# Side-chain replacements in a minibinder against ribosomal protein uL29

The target was large ribosomal subunit protein uL29 from an Acidobacteriota bacterium.

Target sequence: MISKATEVRKQSSEELVKRLMEIKESLFRMNFKKSMGDTGVVRQLRTEKKELARLKTILRARQLGIEE

Starting binder sequence: MLEELERIAEESYEELMSILRKVAPKKDIKLIEAKAKKYGVLDFKVADLILDIALKMIENEKGTARELDRLNILLENYTDALDEIEKILSS

All structures and outcomes below reflect a computational prediction of the interface, and none was measured in a laboratory.

## Helix 3 and the adjacent face of helix 4

Round 1 made the replacement L51->Y in binder helix 3, and the variant was expected to be a far weaker binder than the starting design. L51 had rested against target R46 and K49, whereas the tyrosine variant could not be placed reliably. The ring may have been too bulky to fit beside these long side chains. The starting design remained the template.

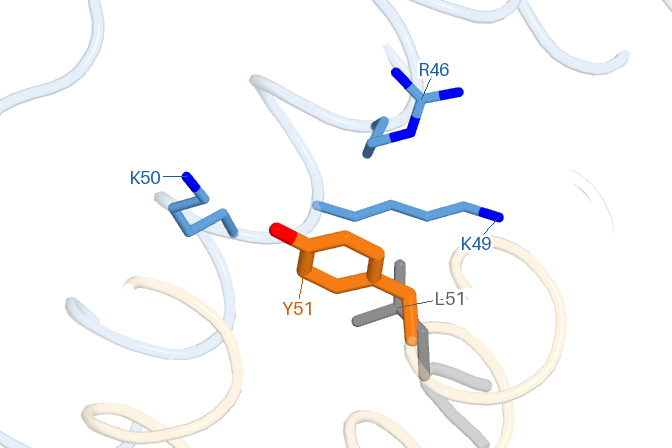
L51->Y beside target R46, K49 and K50, with the old side chain gray, the new one orange and target residues blue. These views use one predicted model apiece and draw its polar contacts as dashes; a bond that most other predictions lack is treated as absent in the text.

In round 2, L68->I in helix 4 left predicted binding about the same. Leucine had grazed target T57 and R60, and isoleucine settled against T57. The closer contact brought no evident benefit and was not kept.

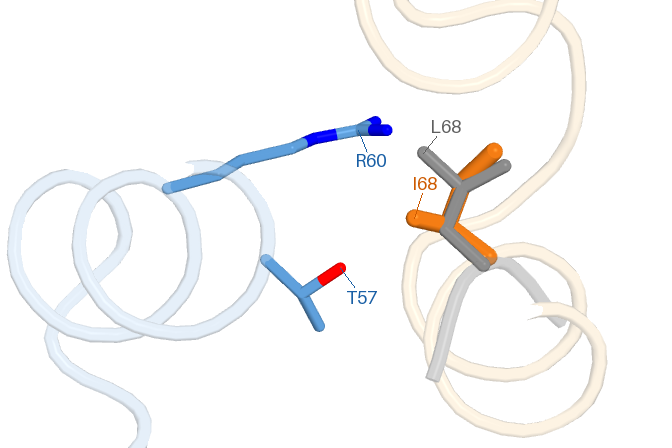
L68->I with target T57 and R60.

Round 3 tested F44->H in helix 3, which was expected to bind about as well as the template. Both rings lay against target R46, and histidine added a hydrogen bond to it, perhaps only in exchange for one to water. F44 stayed.

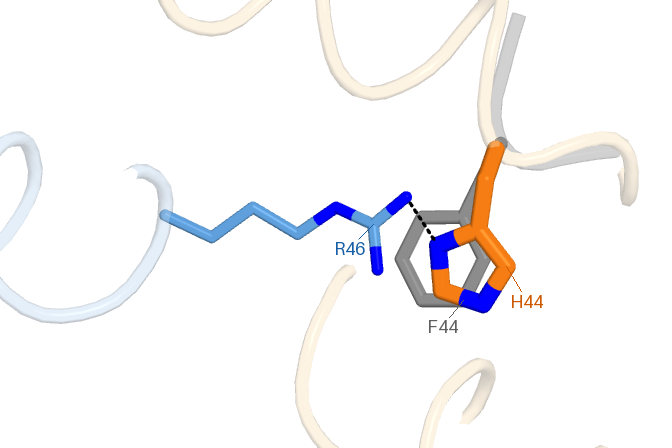
F44->H next to target R46.

A weaker binder was expected from I58->S, the helix 3 replacement of round 4. Binder I58 had covered target A53, and the serine variant had no dependable bound arrangement. A small polar side chain probably made a poor partner for the alanine methyl group.

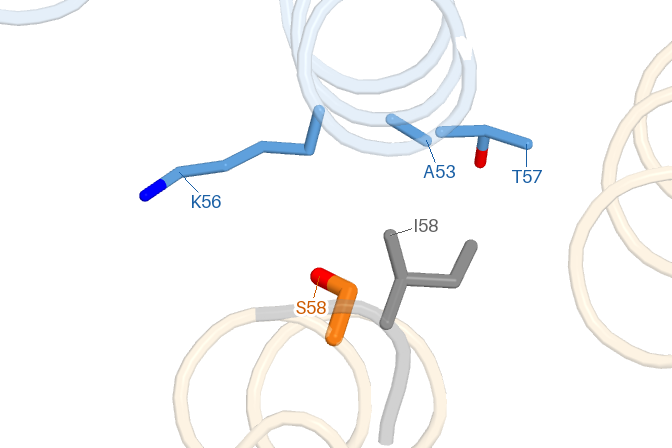
I58->S, overlaid on the template's pose, with target A53, K56 and T57.

Round 5 combined F44->E/N72->V, on helices 3 and 4, with no clear change in expected strength. E44 formed a salt bridge with target R46. V72 stayed against target A53 and R54 but lacked the asparagine's hydrogen bonds to T57 and the A53 backbone, and binder E76 lost contact with target K50. Gains and losses may have cancelled, and neither replacement was kept.

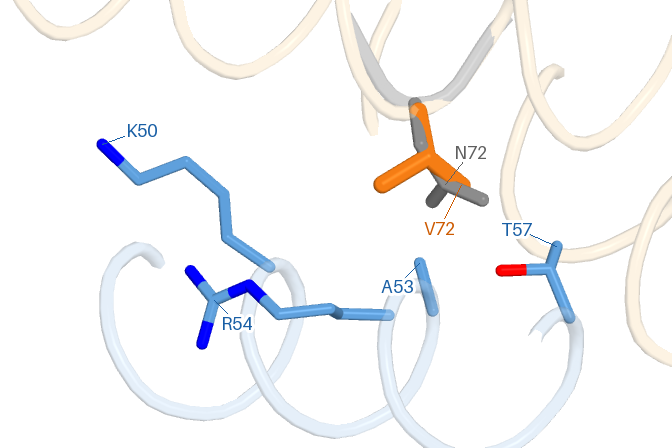
N72->V among target K50, A53, R54 and T57.

In round 6, L55->Y/E61->W gave what was expected to be a weaker binder. L55 in helix 3 had met target L52 and A53, while E61 in the following loop had leaned on target R60. The variant's placement was uncertain, so crowding by the larger rings was only a possibility, and neither could be blamed alone.

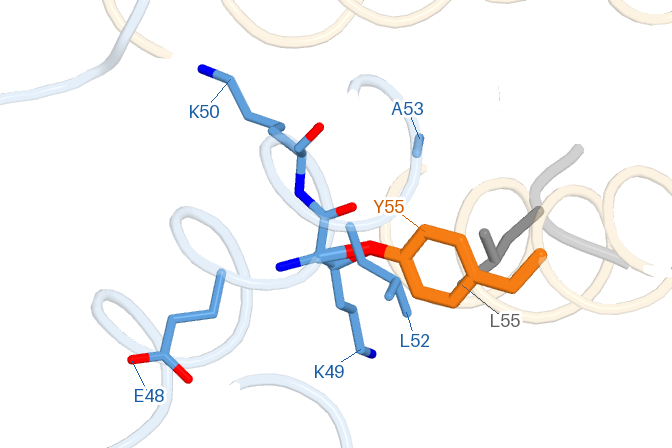
L55->Y near target K49, L52 and A53.

## The start of helix 4 and the target's C-terminal region

Round 7 introduced A65->V, and the result was expected to be a far stronger binder. Alanine had only brushed target T57, R60, L64 and I66, whereas valine nestled against R60, A61 and I66. Its branched side chain apparently filled a largely nonpolar hollow that a methyl group left open. This variant became the template.

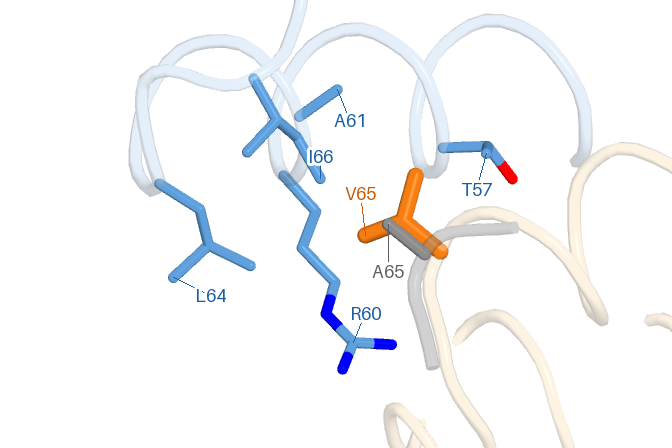
A65->V with target T57, R60, A61, L64 and I66.

With D69->Y in round 8, predicted strength stayed level with the new template. D69, salt-bridged to target R9 and R54 in the starting design, only skimmed T57 in this template. Tyrosine lay against target T57 and A61, and backbone hydrogen bonds appeared between binder E61 and target R60 and between binder N72 and target R54. These contacts did not explain the flat outcome, and D69 was retained.

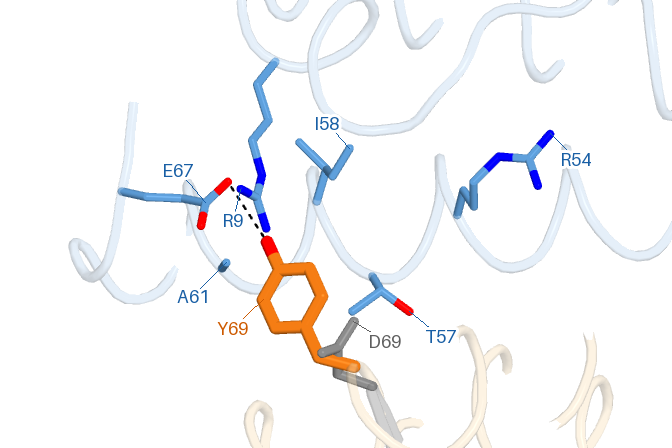
D69->Y near target R9, R54, T57 and A61.

The round 9 variant, I58->N/V65->F, was expected to be a weaker binder. N58 kept the contact with target A53 and hydrogen-bonded to T57. F65 touched target T57, A61 and I66 but no longer R60. Either partial burial of a polar amide or an oversized ring could have been responsible.

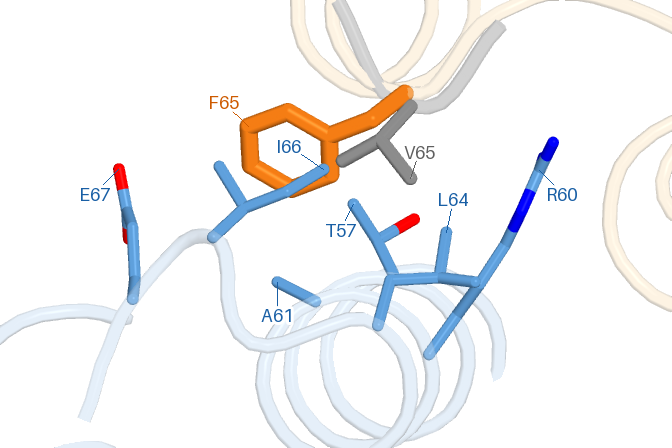
V65->F with target T57, R60, A61 and I66.

Round 10 tried V65->R alone, and a far weaker binder was predicted. Arginine still reached target I66 but lost R60 and A61, which a new hydrogen bond from binder N72 to the target R54 backbone did not offset. A long cation probably suited neither the nonpolar hollow nor the nearby R60.

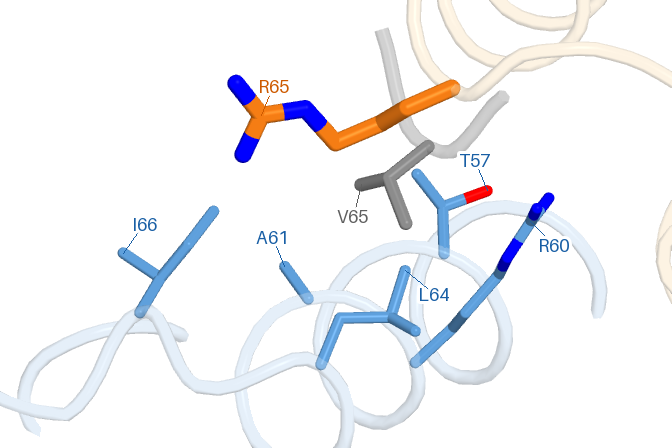
V65->R beside target R60, A61 and I66.

In round 11, V65->A/D83->P was also expected to yield a far weaker binder. V65 had engaged target R60, A61 and I66, and D83, farther along helix 4, had paired with target R43. No reliable complex emerged for the variant. Reversing round 7 probably contributed, and proline may also have distorted the helix while removing a useful charge.

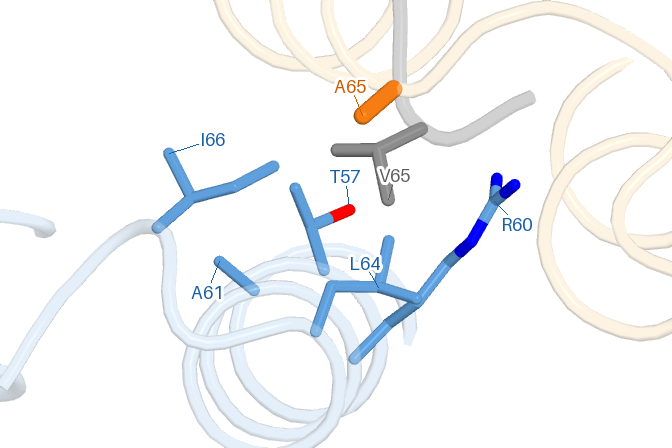
V65->A with target R60, A61, L64 and I66.

## Along helix 4

Round 12 shortened an acidic side chain through E76->D, giving a variant expected to be a stronger binder. Glutamate had lain against target K50 and formed a salt bridge with it, while aspartate bridged both K50 and R54. Binder I58 also gained contact with target K56. The shorter side chain plausibly held its charge better between the basic residues, and it was carried forward.

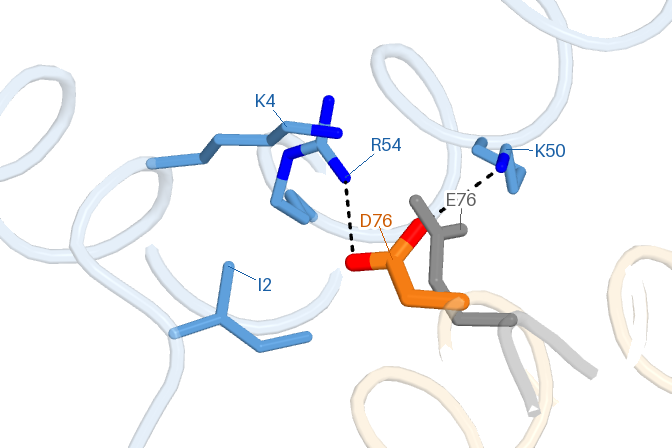
E76->D among target K4, K50 and R54.

Round 13 paired M1->S/L68->G, and this too was expected to be a stronger binder. Neither residue at the binder's N terminus touched the target steadily. L68 had lightly contacted target T57 and R60, and glycine kept only a slight touch on T57. Elsewhere, binder N72 gained a hydrogen bond to the target A53 backbone and binder T79 met target R46, while binder I58 left target K56.

Removing the leucine may have let helix 4 settle differently, but the contacts gave no clear explanation, and neither replacement was tested alone. Both entered the template.

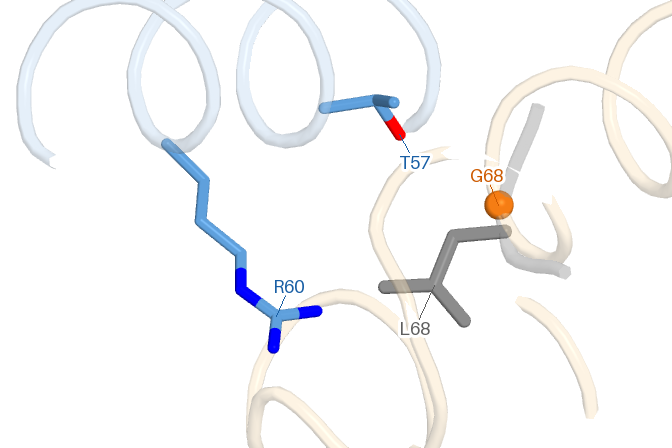
L68->G next to target T57 and R60.

## The rim of the interface

Expected binding was essentially unchanged by F44->Y/E61->K in round 14. Y44 lay on target R46 as phenylalanine had, and K61 leaned on target R60 as glutamate had. Tolerance of the charge reversal suggested that this loop contact depended little on charge. The template was left as it was.

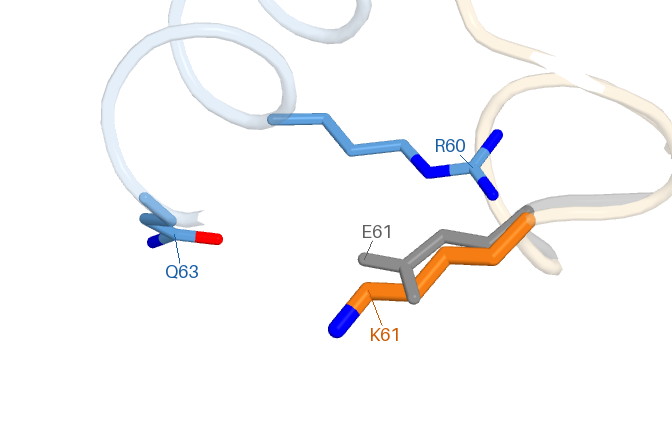
E61->K near target R60 and Q63.

Round 15 placed R66->L in helix 4, for a binder expected to be neither stronger nor weaker. Neither side chain made lasting contact with the target, although binder N72 lost its hydrogen bond to the target A53 backbone. R66 was kept.

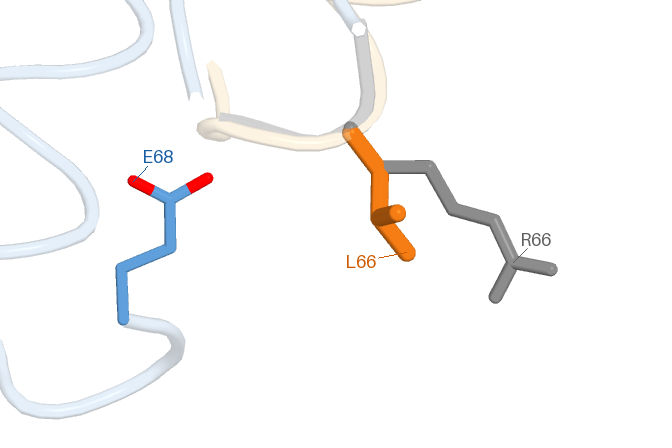
R66->L with target E68.

In round 16, L75->Q in helix 4 was predicted to bind much like the template. Both residues only grazed target K50, probably too lightly for polarity to matter, and the replacement was not adopted.

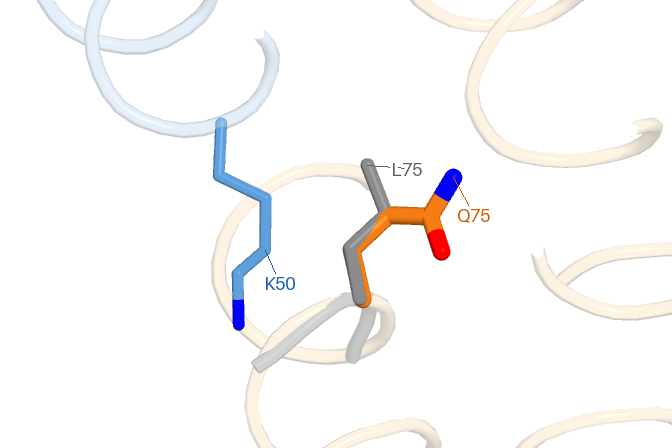
L75->Q beside target K50.

Round 17 made F44->M in helix 3, and a comparable binder was again expected. Methionine took over the ring's contact with target R46, suggesting that an aromatic side chain was unnecessary. The template kept F44.

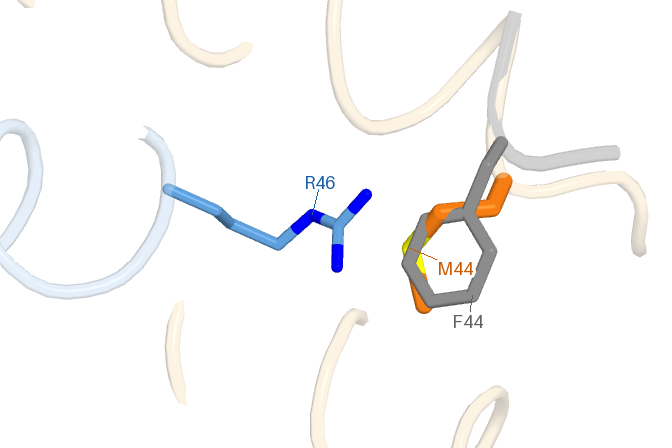
F44->M next to target R46.

## The interface as a whole

The best design was the round 13 template, which carried M1->S/A65->V/L68->G/E76->D and was expected to be a far stronger binder than the starting design. Its interface was predicted with confidence.

Final binder sequence: SLEELERIAEESYEELMSILRKVAPKKDIKLIEAKAKKYGVLDFKVADLILDIALKMIENEKGTVREGDRLNILLDNYTDALDEIEKILSS

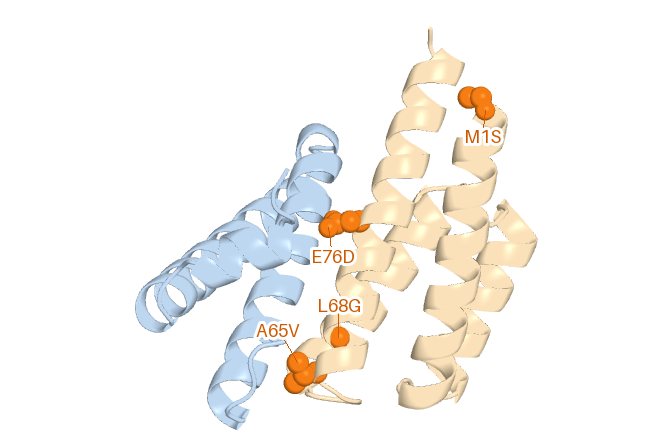
The final complex, with the target pale blue, the binder pale orange and side chains that differ from the start as orange spheres.

The predictions favored medium-sized aliphatic side chains along the target's helix. Binder V65 fitted against target R60, A61 and I66, where alanine appeared too small and arginine fared far worse. On helix 3, L51 lay along target R46, K49 and K50, L55 met K49, L52 and A53, and I58 covered A53.

Around these contacts, the favored design answered the target's basic surface with acids. Aspartate was preferred to glutamate at binder position 76, where it finally bridged target K4, K50 and R54. Binder D48, D52, E59, D69, D80 and D83 paired with target R46, K49, K24, R9, K50 and R43, respectively, although most were never varied and D69 was replaceable in round 8. Binder positions 44, 66 and 75 tolerated every replacement tried, and G68 was favored only as tested together with S1.

The predictions argued against tyrosine at binder position 51, serine at 58, and alanine or arginine at 65. They also disfavored L55->Y/E61->W, I58->N/V65->F and V65->A/D83->P as pairs, which suggested caution with large rings or polar groups at the aliphatic contacts and with proline inside helix 4.